# Side-chain edits in a minibinder against a Comamonas Rieske protein

A tyrosine on a helix of the target, a Rieske domain-containing protein from Comamonas, lay against both the helix and the sheet of a 67-residue minibinder. All structures and outcomes described here are a model's predictions, plausible but untested by experiment.

Target sequence: MTQWIEAIRLAELPEGSMRAINVGNVEVLLTHVDGSIHAVGNRCGHMNASLAEGALVGHVVTCAFHSARFDVTTGRKVSDAVVLPPPGIEKAPAEMLPYLQKAGRLSAPIRTHDCPRYDVMVDGEMIKVCI

Starting binder: SALRDYKAFVRDIMRKGRLVLEYITEQGNTLRTFEYTMPSTGETYIADIIIVPGDPDPVLLRFQRKQ

Predicted starting complex, target first:
């Protein structure tokens, strides 16, 4: 059954900010963007890191650890986690090639998933999330 | 050798770094993310290291300065 649950007061979420909060059994990232409040799952679809520890620019949150990017209004992935080779790889001796190829094979199938989205409303001064 | 030194560096990250994430991939491998502070510079890096069951050598997938 879905229900509206009190989260935090609107004053606790200034414009341009974001905050992780537990709403019922769900860890939710609340964002305040362009005068609107949005709610998505707080756990990054890559490795379950807290998105609240990342950076919010416009409608896009970037995960602190792997730079996966999500649209906070929809929960959809904007870009995959960044998987860059270690620094100095271009100077690596030929003996390193099998190791680097193995690293590539092991990283390639790791997927980033969309985050769930939740309806939100502001009721007076209270932000409420529908779970 | 360069490979041996690199593998030793990977193990040093695992020993000295702060484990911040652990995840079992769909392929059954263990992926660990560490925060590692370089002693010479004091800068903190994010390191992703994958461990394959039955393989003694952890593999560094990513080493990037934390922003």
């Amino acid at each position: 059954m879905t229900q509206w649950i009190e989260a935090i007061r609107l004053a606790e979420l200034p414009e341009g900010s974001m905050r992780a909060i537990n709403v019922g059994n769900v860890e939710v990232l609340l964002t305040h963007v362009d005068g609107s409040i949005h709610a998505v799952g707080n756990r990054c679809g890559h490795m379950n890191a807290s998105l609240a520890e990342g950076a919010l620019v416009g409608h896009v949150v970037t995960c602190a650890f792997h730079s996966a990017r999500f649209d906070v209004t929809t929960g959809r992935k904007v870009s995959d986690a960044v998987v860059l080779p270690p620094p100095g790889i271009e100077k690596a001796p030929a003996e390193m090639l099998p190791y680097l190829q193995k690293a590539g094979r092991l990283s390639a199938p790791i997927r980033t998933h969309d985050c769930p989205r939740y309806d939100v409303m502001v009721d007076g001064e209270m932000i409420k999330v529908c779970i | 050798s360069a490979l041996r030194d690199y593998k030793a560096f990977v193990r040093d990250i695992m020993r000295k770094g702060r484990l911040v994430l652990e995840y079992i991939t769909e392929q059954g491998n263990t992926l660990r993310t560490f925060e590692y502070t370089m002693p010479s510079t004091g800068e903190t890096y994010i390191a992703d290291i994958i461990i394959v069951p039955g393989d003694p050598d952890p593999v560094l997938l990513r080493f990037q300065r934390k922003q």

That tyrosine, Y99, belonged to a largely hydrophobic helical surface with the target's M96, A103 and L106. The binder's four strands also met target loops carrying M47, F65, H66 and P86. Each variant was compared with the working design, the best sequence up to that point.

Variant 1. S1H and N29F replaced a terminal serine that grazed target E95 and a second-strand asparagine that grazed target L106. Predicted binding stayed about the same. The new phenylalanine rested against L106, but the pair brought no net benefit and was not kept.

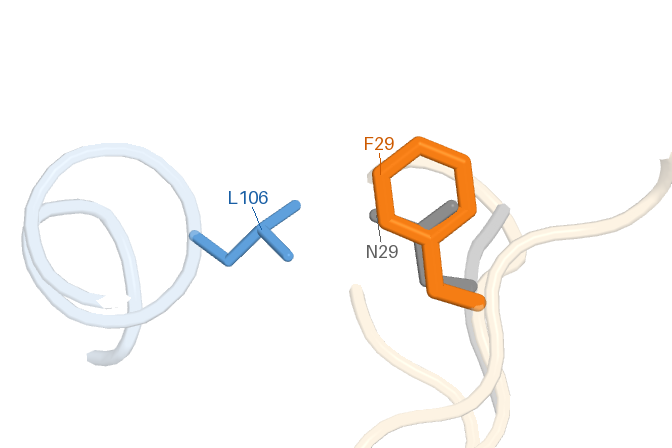
N29F beside target L106, with the old side chain in gray, the new one in orange and the target's residues in blue. Dashes in these pictures mark polar contacts in a single prediction; the text counts only contacts that most of the models share.

Variant 2. E26D shortened a loop residue brushing target H113, and E35R reversed a second-strand charge near target F65. The modelled interface was essentially unchanged in quality. D26 had no lasting contact and R35 remained marginal, although binder K66 gained a hydrogen bond to the backbone of target A64. Neither edit was retained.

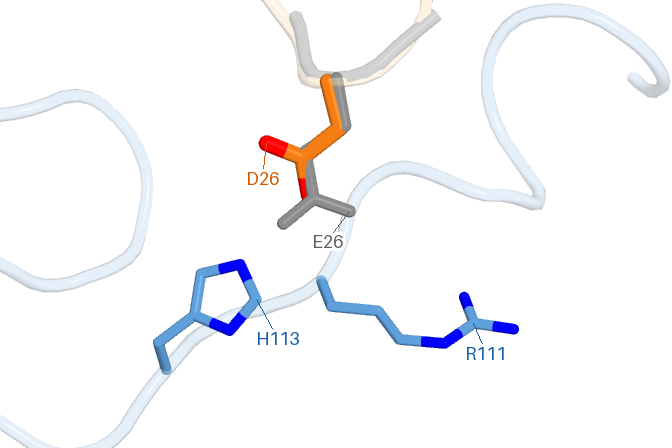
E26D with target R111 and H113.

Variant 3. Q27T shortened a loop residue that lay against target P109. The edit was computed to be neutral and was set aside. Threonine lost the contact, suggesting that it contributed little.

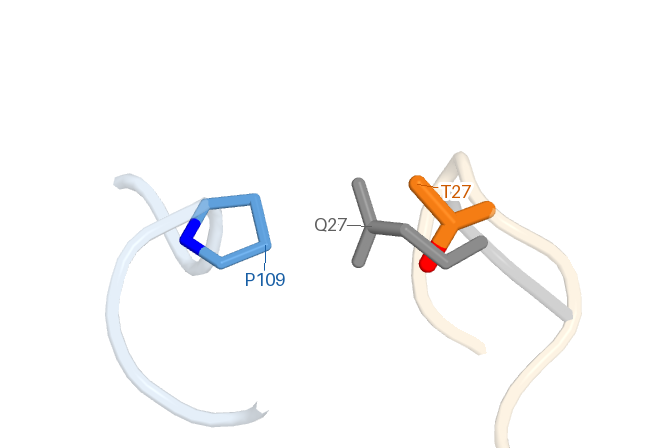
Q27T near target P109.

Variant 4. R62A removed a fourth-strand arginine that touched target H66 and hydrogen-bonded to the backbone of target F65. This variant was predicted to bind better and became the working design. Alanine only skimmed target residues V83 to P86, but its neighbors engaged: binder F63 formed a backbone hydrogen bond with target L84 and met P86, while binder Q64 bonded to the backbone of target V82. Removing the long side chain probably let the strand settle against this loop.

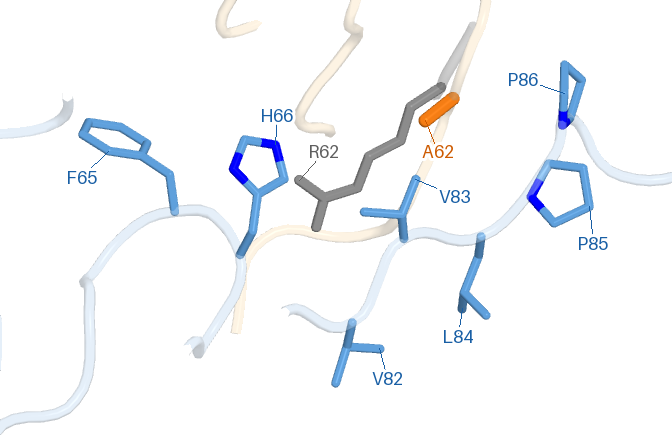
R62A with target F65, H66 and V82 through P86.

Variant 5. L61H put a polar ring in place of a fourth-strand leucine nestled against target A103 and S107. The modelled interface deteriorated, so leucine stayed. Histidine hydrogen-bonded to S107 and reached target V83 and I110, but left A103. The new bond may not have repaid the cost of burying a polar group.

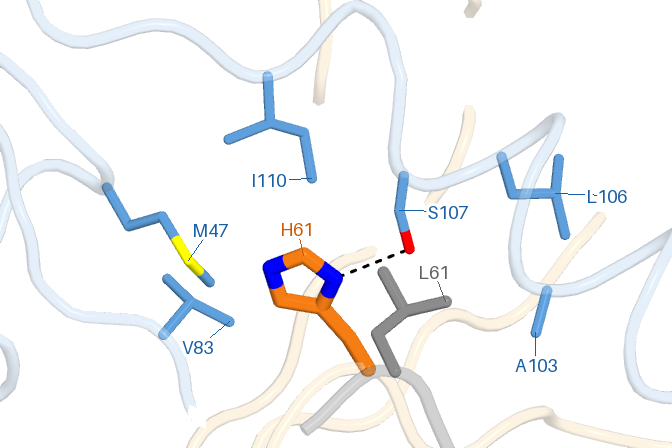
L61H among target V83, A103, S107 and I110.

Variant 6. Y23M exchanged a first-strand tyrosine that contacted target M47 and N48. Predicted binding hardly moved, and the working design kept tyrosine. Methionine held only M47, apparently enough to match the ring in this setting.

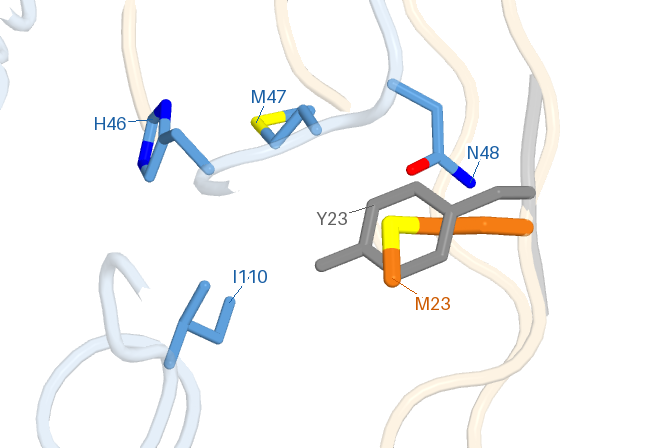
Y23M beside target M47 and N48.

Variant 7. I46V trimmed a third-strand residue touching target F65, while L60R placed a charge where a fourth-strand leucine met target P86. The pair was computed to be unfavorable and was dropped. Valine still reached F65, but arginine only brushed P86, and binder F63 and Q64 lost their hydrogen bonds to target L84. That pattern suggested the arginine, although this variant could not separate the edits.

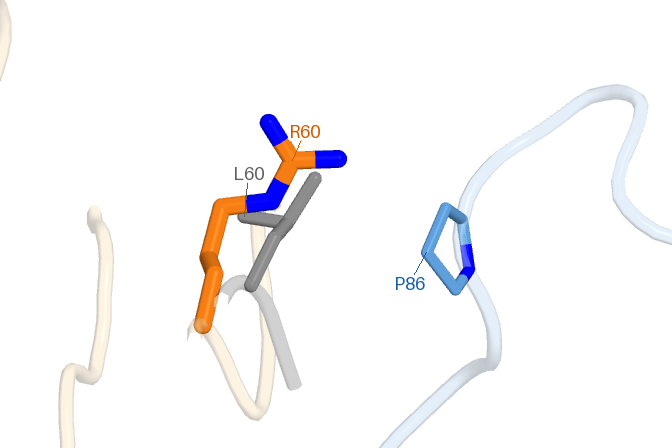
L60R next to target P86.

Variant 8. Q27F put an aromatic ring at the loop position touching target P109. The modelled interface neither improved nor deteriorated appreciably, and glutamine remained. Phenylalanine preserved the P109 contact, while gains and losses elsewhere may have offset each other.

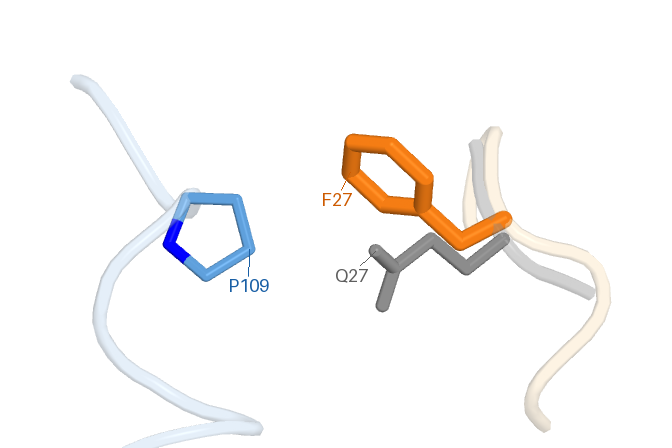
Q27F beside target P109.

Variant 9. Y6M replaced a helix tyrosine resting on target M96. The variant was predicted to bind about as well and was not adopted. Methionine reached both M96 and target Y99, but binder K7 lost Y99, perhaps an even trade.

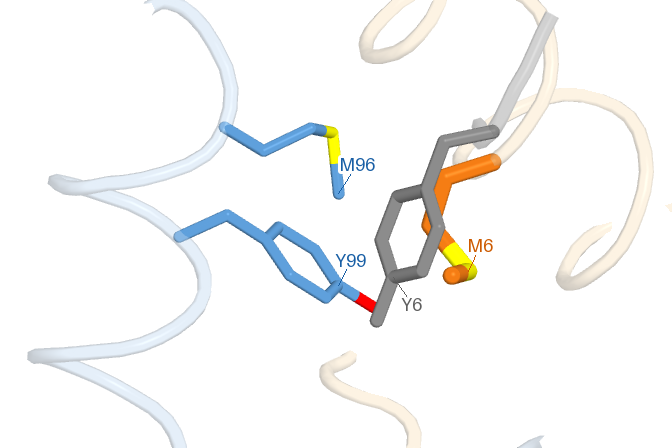
Y6M with target M96 and Y99.

Variant 10. F63M changed the fourth-strand residue that lay over target P86 and P87 and shared a backbone hydrogen bond with target L84. The modelled interface improved, and the edit joined R62A in the working design. Methionine kept the same partners, and binder T33 picked up target F65. A flexible chain may have fitted the prolines more comfortably, though the contacts alone did not explain the gain.

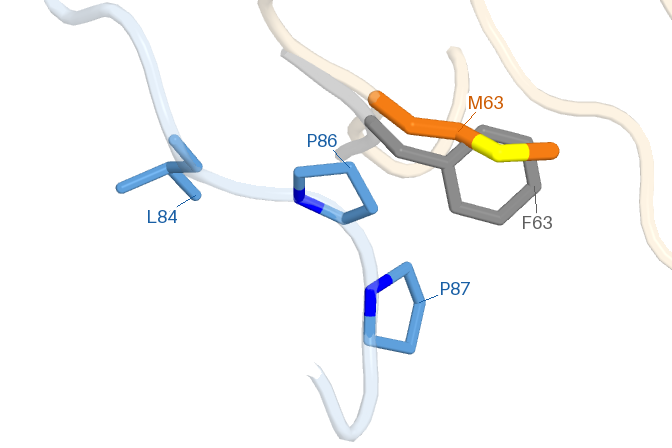
F63M against target L84, P86 and P87.

Variant 11. L60Y enlarged the leucine that touched target P86 and hydrogen-bonded through its backbone to target Y99. Predicted binding was far worse, and the edit was discarded. Tyrosine still met P86, but the Y99 bond disappeared and binder M63 lost target L84, P86 and P87. The bulky ring probably pushed the strand off the loop.

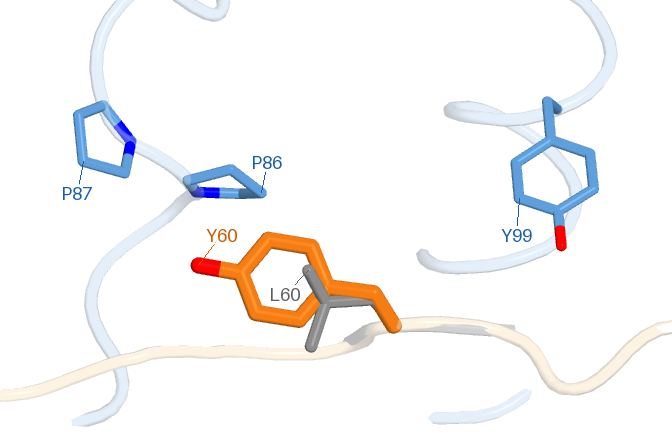
L60Y with target P86, P87 and Y99.

Variant 12. L60R, this time alone, replaced the same leucine between target P86 and Y99. It was computed to be strongly unfavorable, so leucine stayed. Arginine retained both contacts, yet binder M63 and Q64 lost their hydrogen bonds to the target backbone at V82 and L84. A long, charged chain in this nonpolar spot apparently disturbed the neighboring pairing.

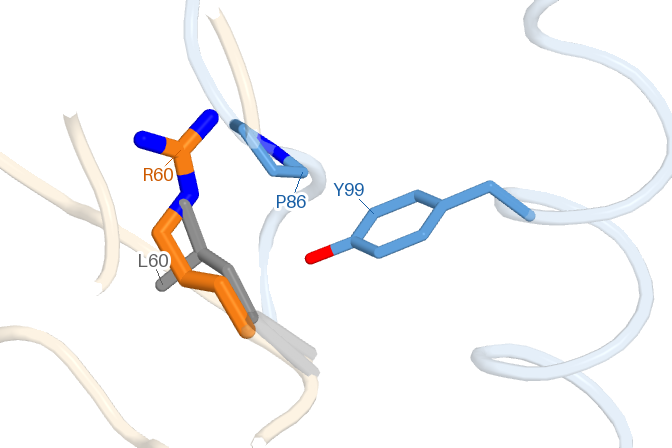
L60R with target P86 and Y99.

Variant 13. Y23M was tried again, now alongside M63, replacing the tyrosine on target M47 and N48. The variant was predicted to bind better and became the working design. Methionine again held only M47, while binder L21 gained contact with M47 and binder L31 with target I110. Since the same edit had been neutral before F63M, its value probably depended on how the rest of the sheet sat.

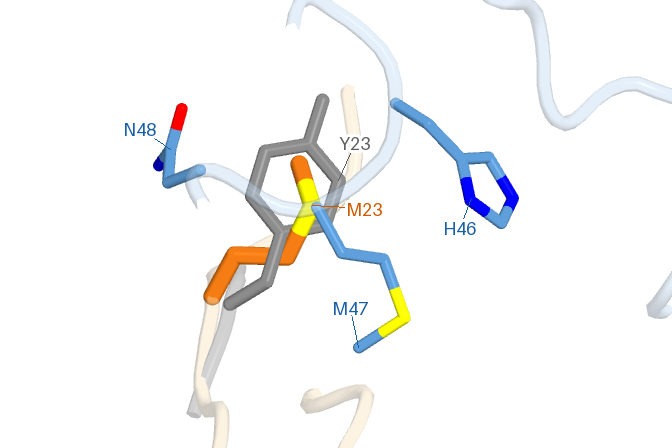
Y23M with target H46, M47 and N48.

Variant 14. Y6L substituted leucine for the helix tyrosine, which by then touched target I89, M96 and Y99. The computed effect was negligible, and the edit was left out. Leucine lost I89 but kept the other two, suggesting that a smaller hydrophobic residue could do much the same job.

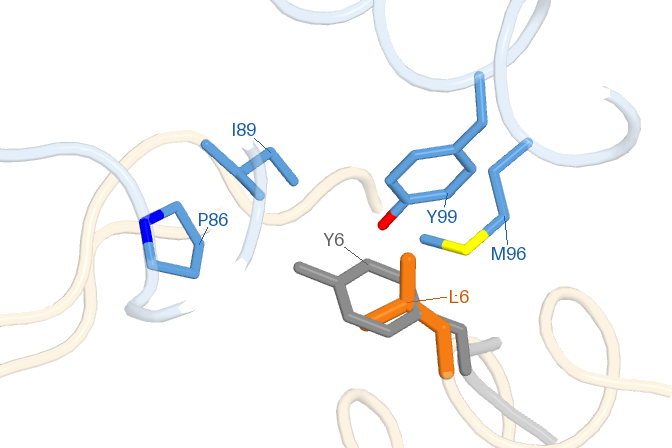
Y6L among target I89, M96 and Y99.

Variant 15. M63I introduced a branched side chain where methionine covered target P86 and P87 and paired with the backbone of target L84. The modelled interface deteriorated sharply, and methionine was retained. Isoleucine made all the same contacts, although binder A2 no longer leaned on target E95, nor binder Y6 on target I89. Those changes hardly explained so large a loss; branching close to the backbone may have strained the fit.

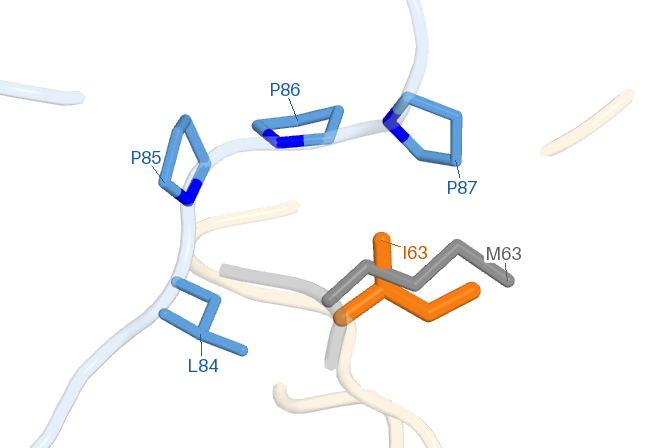
M63I beside target L84 through P87.

Variant 16. Y6F removed the hydroxyl from the ring touching target I89, M96 and Y99, and L60M replaced the leucine contacting target P86 and Y99. Together they were computed to be favorable, and both entered the working design. Each new residue kept its predecessor's contacts. A less polar ring or a more adaptable chain could have helped, but neither edit was tested alone.

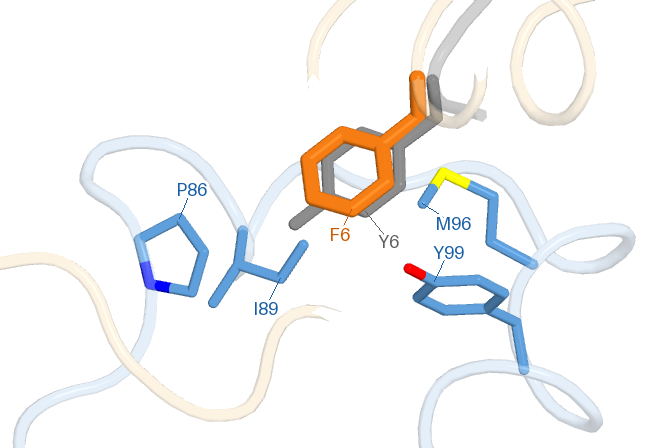
Y6F with target P86, I89, M96 and Y99.

Variant 17. L21I altered a first-strand leucine lying against target M47, A49 and F65, and P58I replaced a loop proline that skimmed target Y99. Predicted binding remained about level, so neither was carried forward. I21 touched target N48 and A49 while giving up M47 and F65, and the backbone of I58 bonded to Y99, possibly compensating.

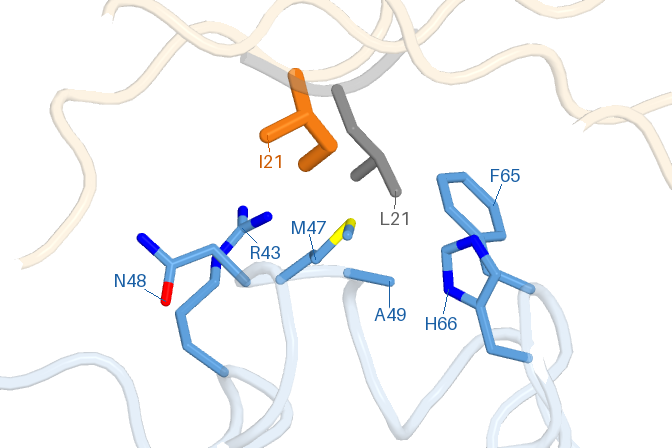
L21I among target M47, N48, A49 and F65.

Variant 18. L21G removed the side chain that spanned target M47, A49 and F65. The variant was predicted to bind worse and was not kept. Glycine made no lasting contact, and binder I46 and D48 stopped resting on target H66. Lost hydrophobic packing and a more flexible strand were plausible causes.

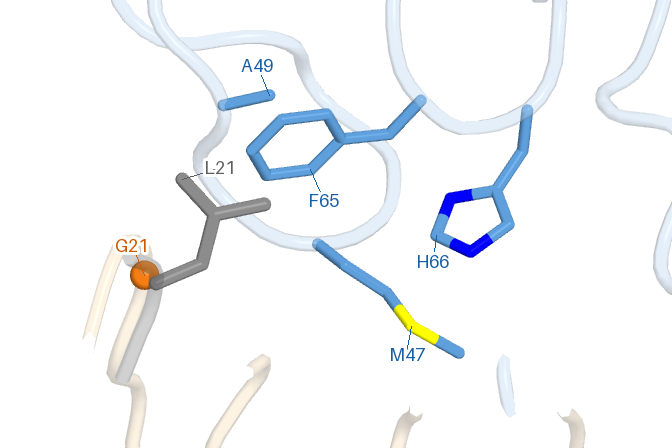
L21G with target M47, A49, F65 and H66.

The best design overall was variant 16, which carried Y6F, Y23M, L60M, R62A and F63M. It was predicted to bind far better than the start, with a confidently modelled interface.

Final binder: SALRDFKAFVRDIMRKGRLVLEMITEQGNTLRTFEYTMPSTGETYIADIIIVPGDPDPVMLAMQRKQ

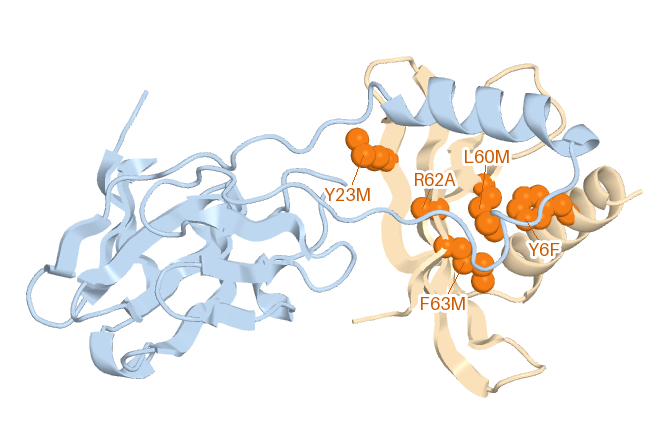
The final complex, with the target in pale blue, the binder in pale orange and the side chains that differ from the start as orange spheres.

The predictions favored a binder whose fourth strand lay close along the target loop from V82 to P87, with binder positions 63 and 64 hydrogen-bonding to its backbone. On that strand they preferred small alanine to arginine at 62, unbranched methionine to phenylalanine or isoleucine at 63, and nonpolar leucine to histidine at 61. Position 60 suited leucine or methionine.

Elsewhere, the models favored a hydrophobic residue at binder position 6 against target M96 and Y99, an aliphatic side chain at 21 near target A49, and, once M63 was present, methionine at 23 against target M47. Binder V59 on the target helix, D48 on target H66 and the salt bridge from D55 to target K102 also formed part of the interface but were never varied, while edits at peripheral positions such as 27 made little difference. The choices to avoid, by these predictions, were glycine at 21, a polar ring at 61 and especially arginine or tyrosine at 60 and isoleucine at 63.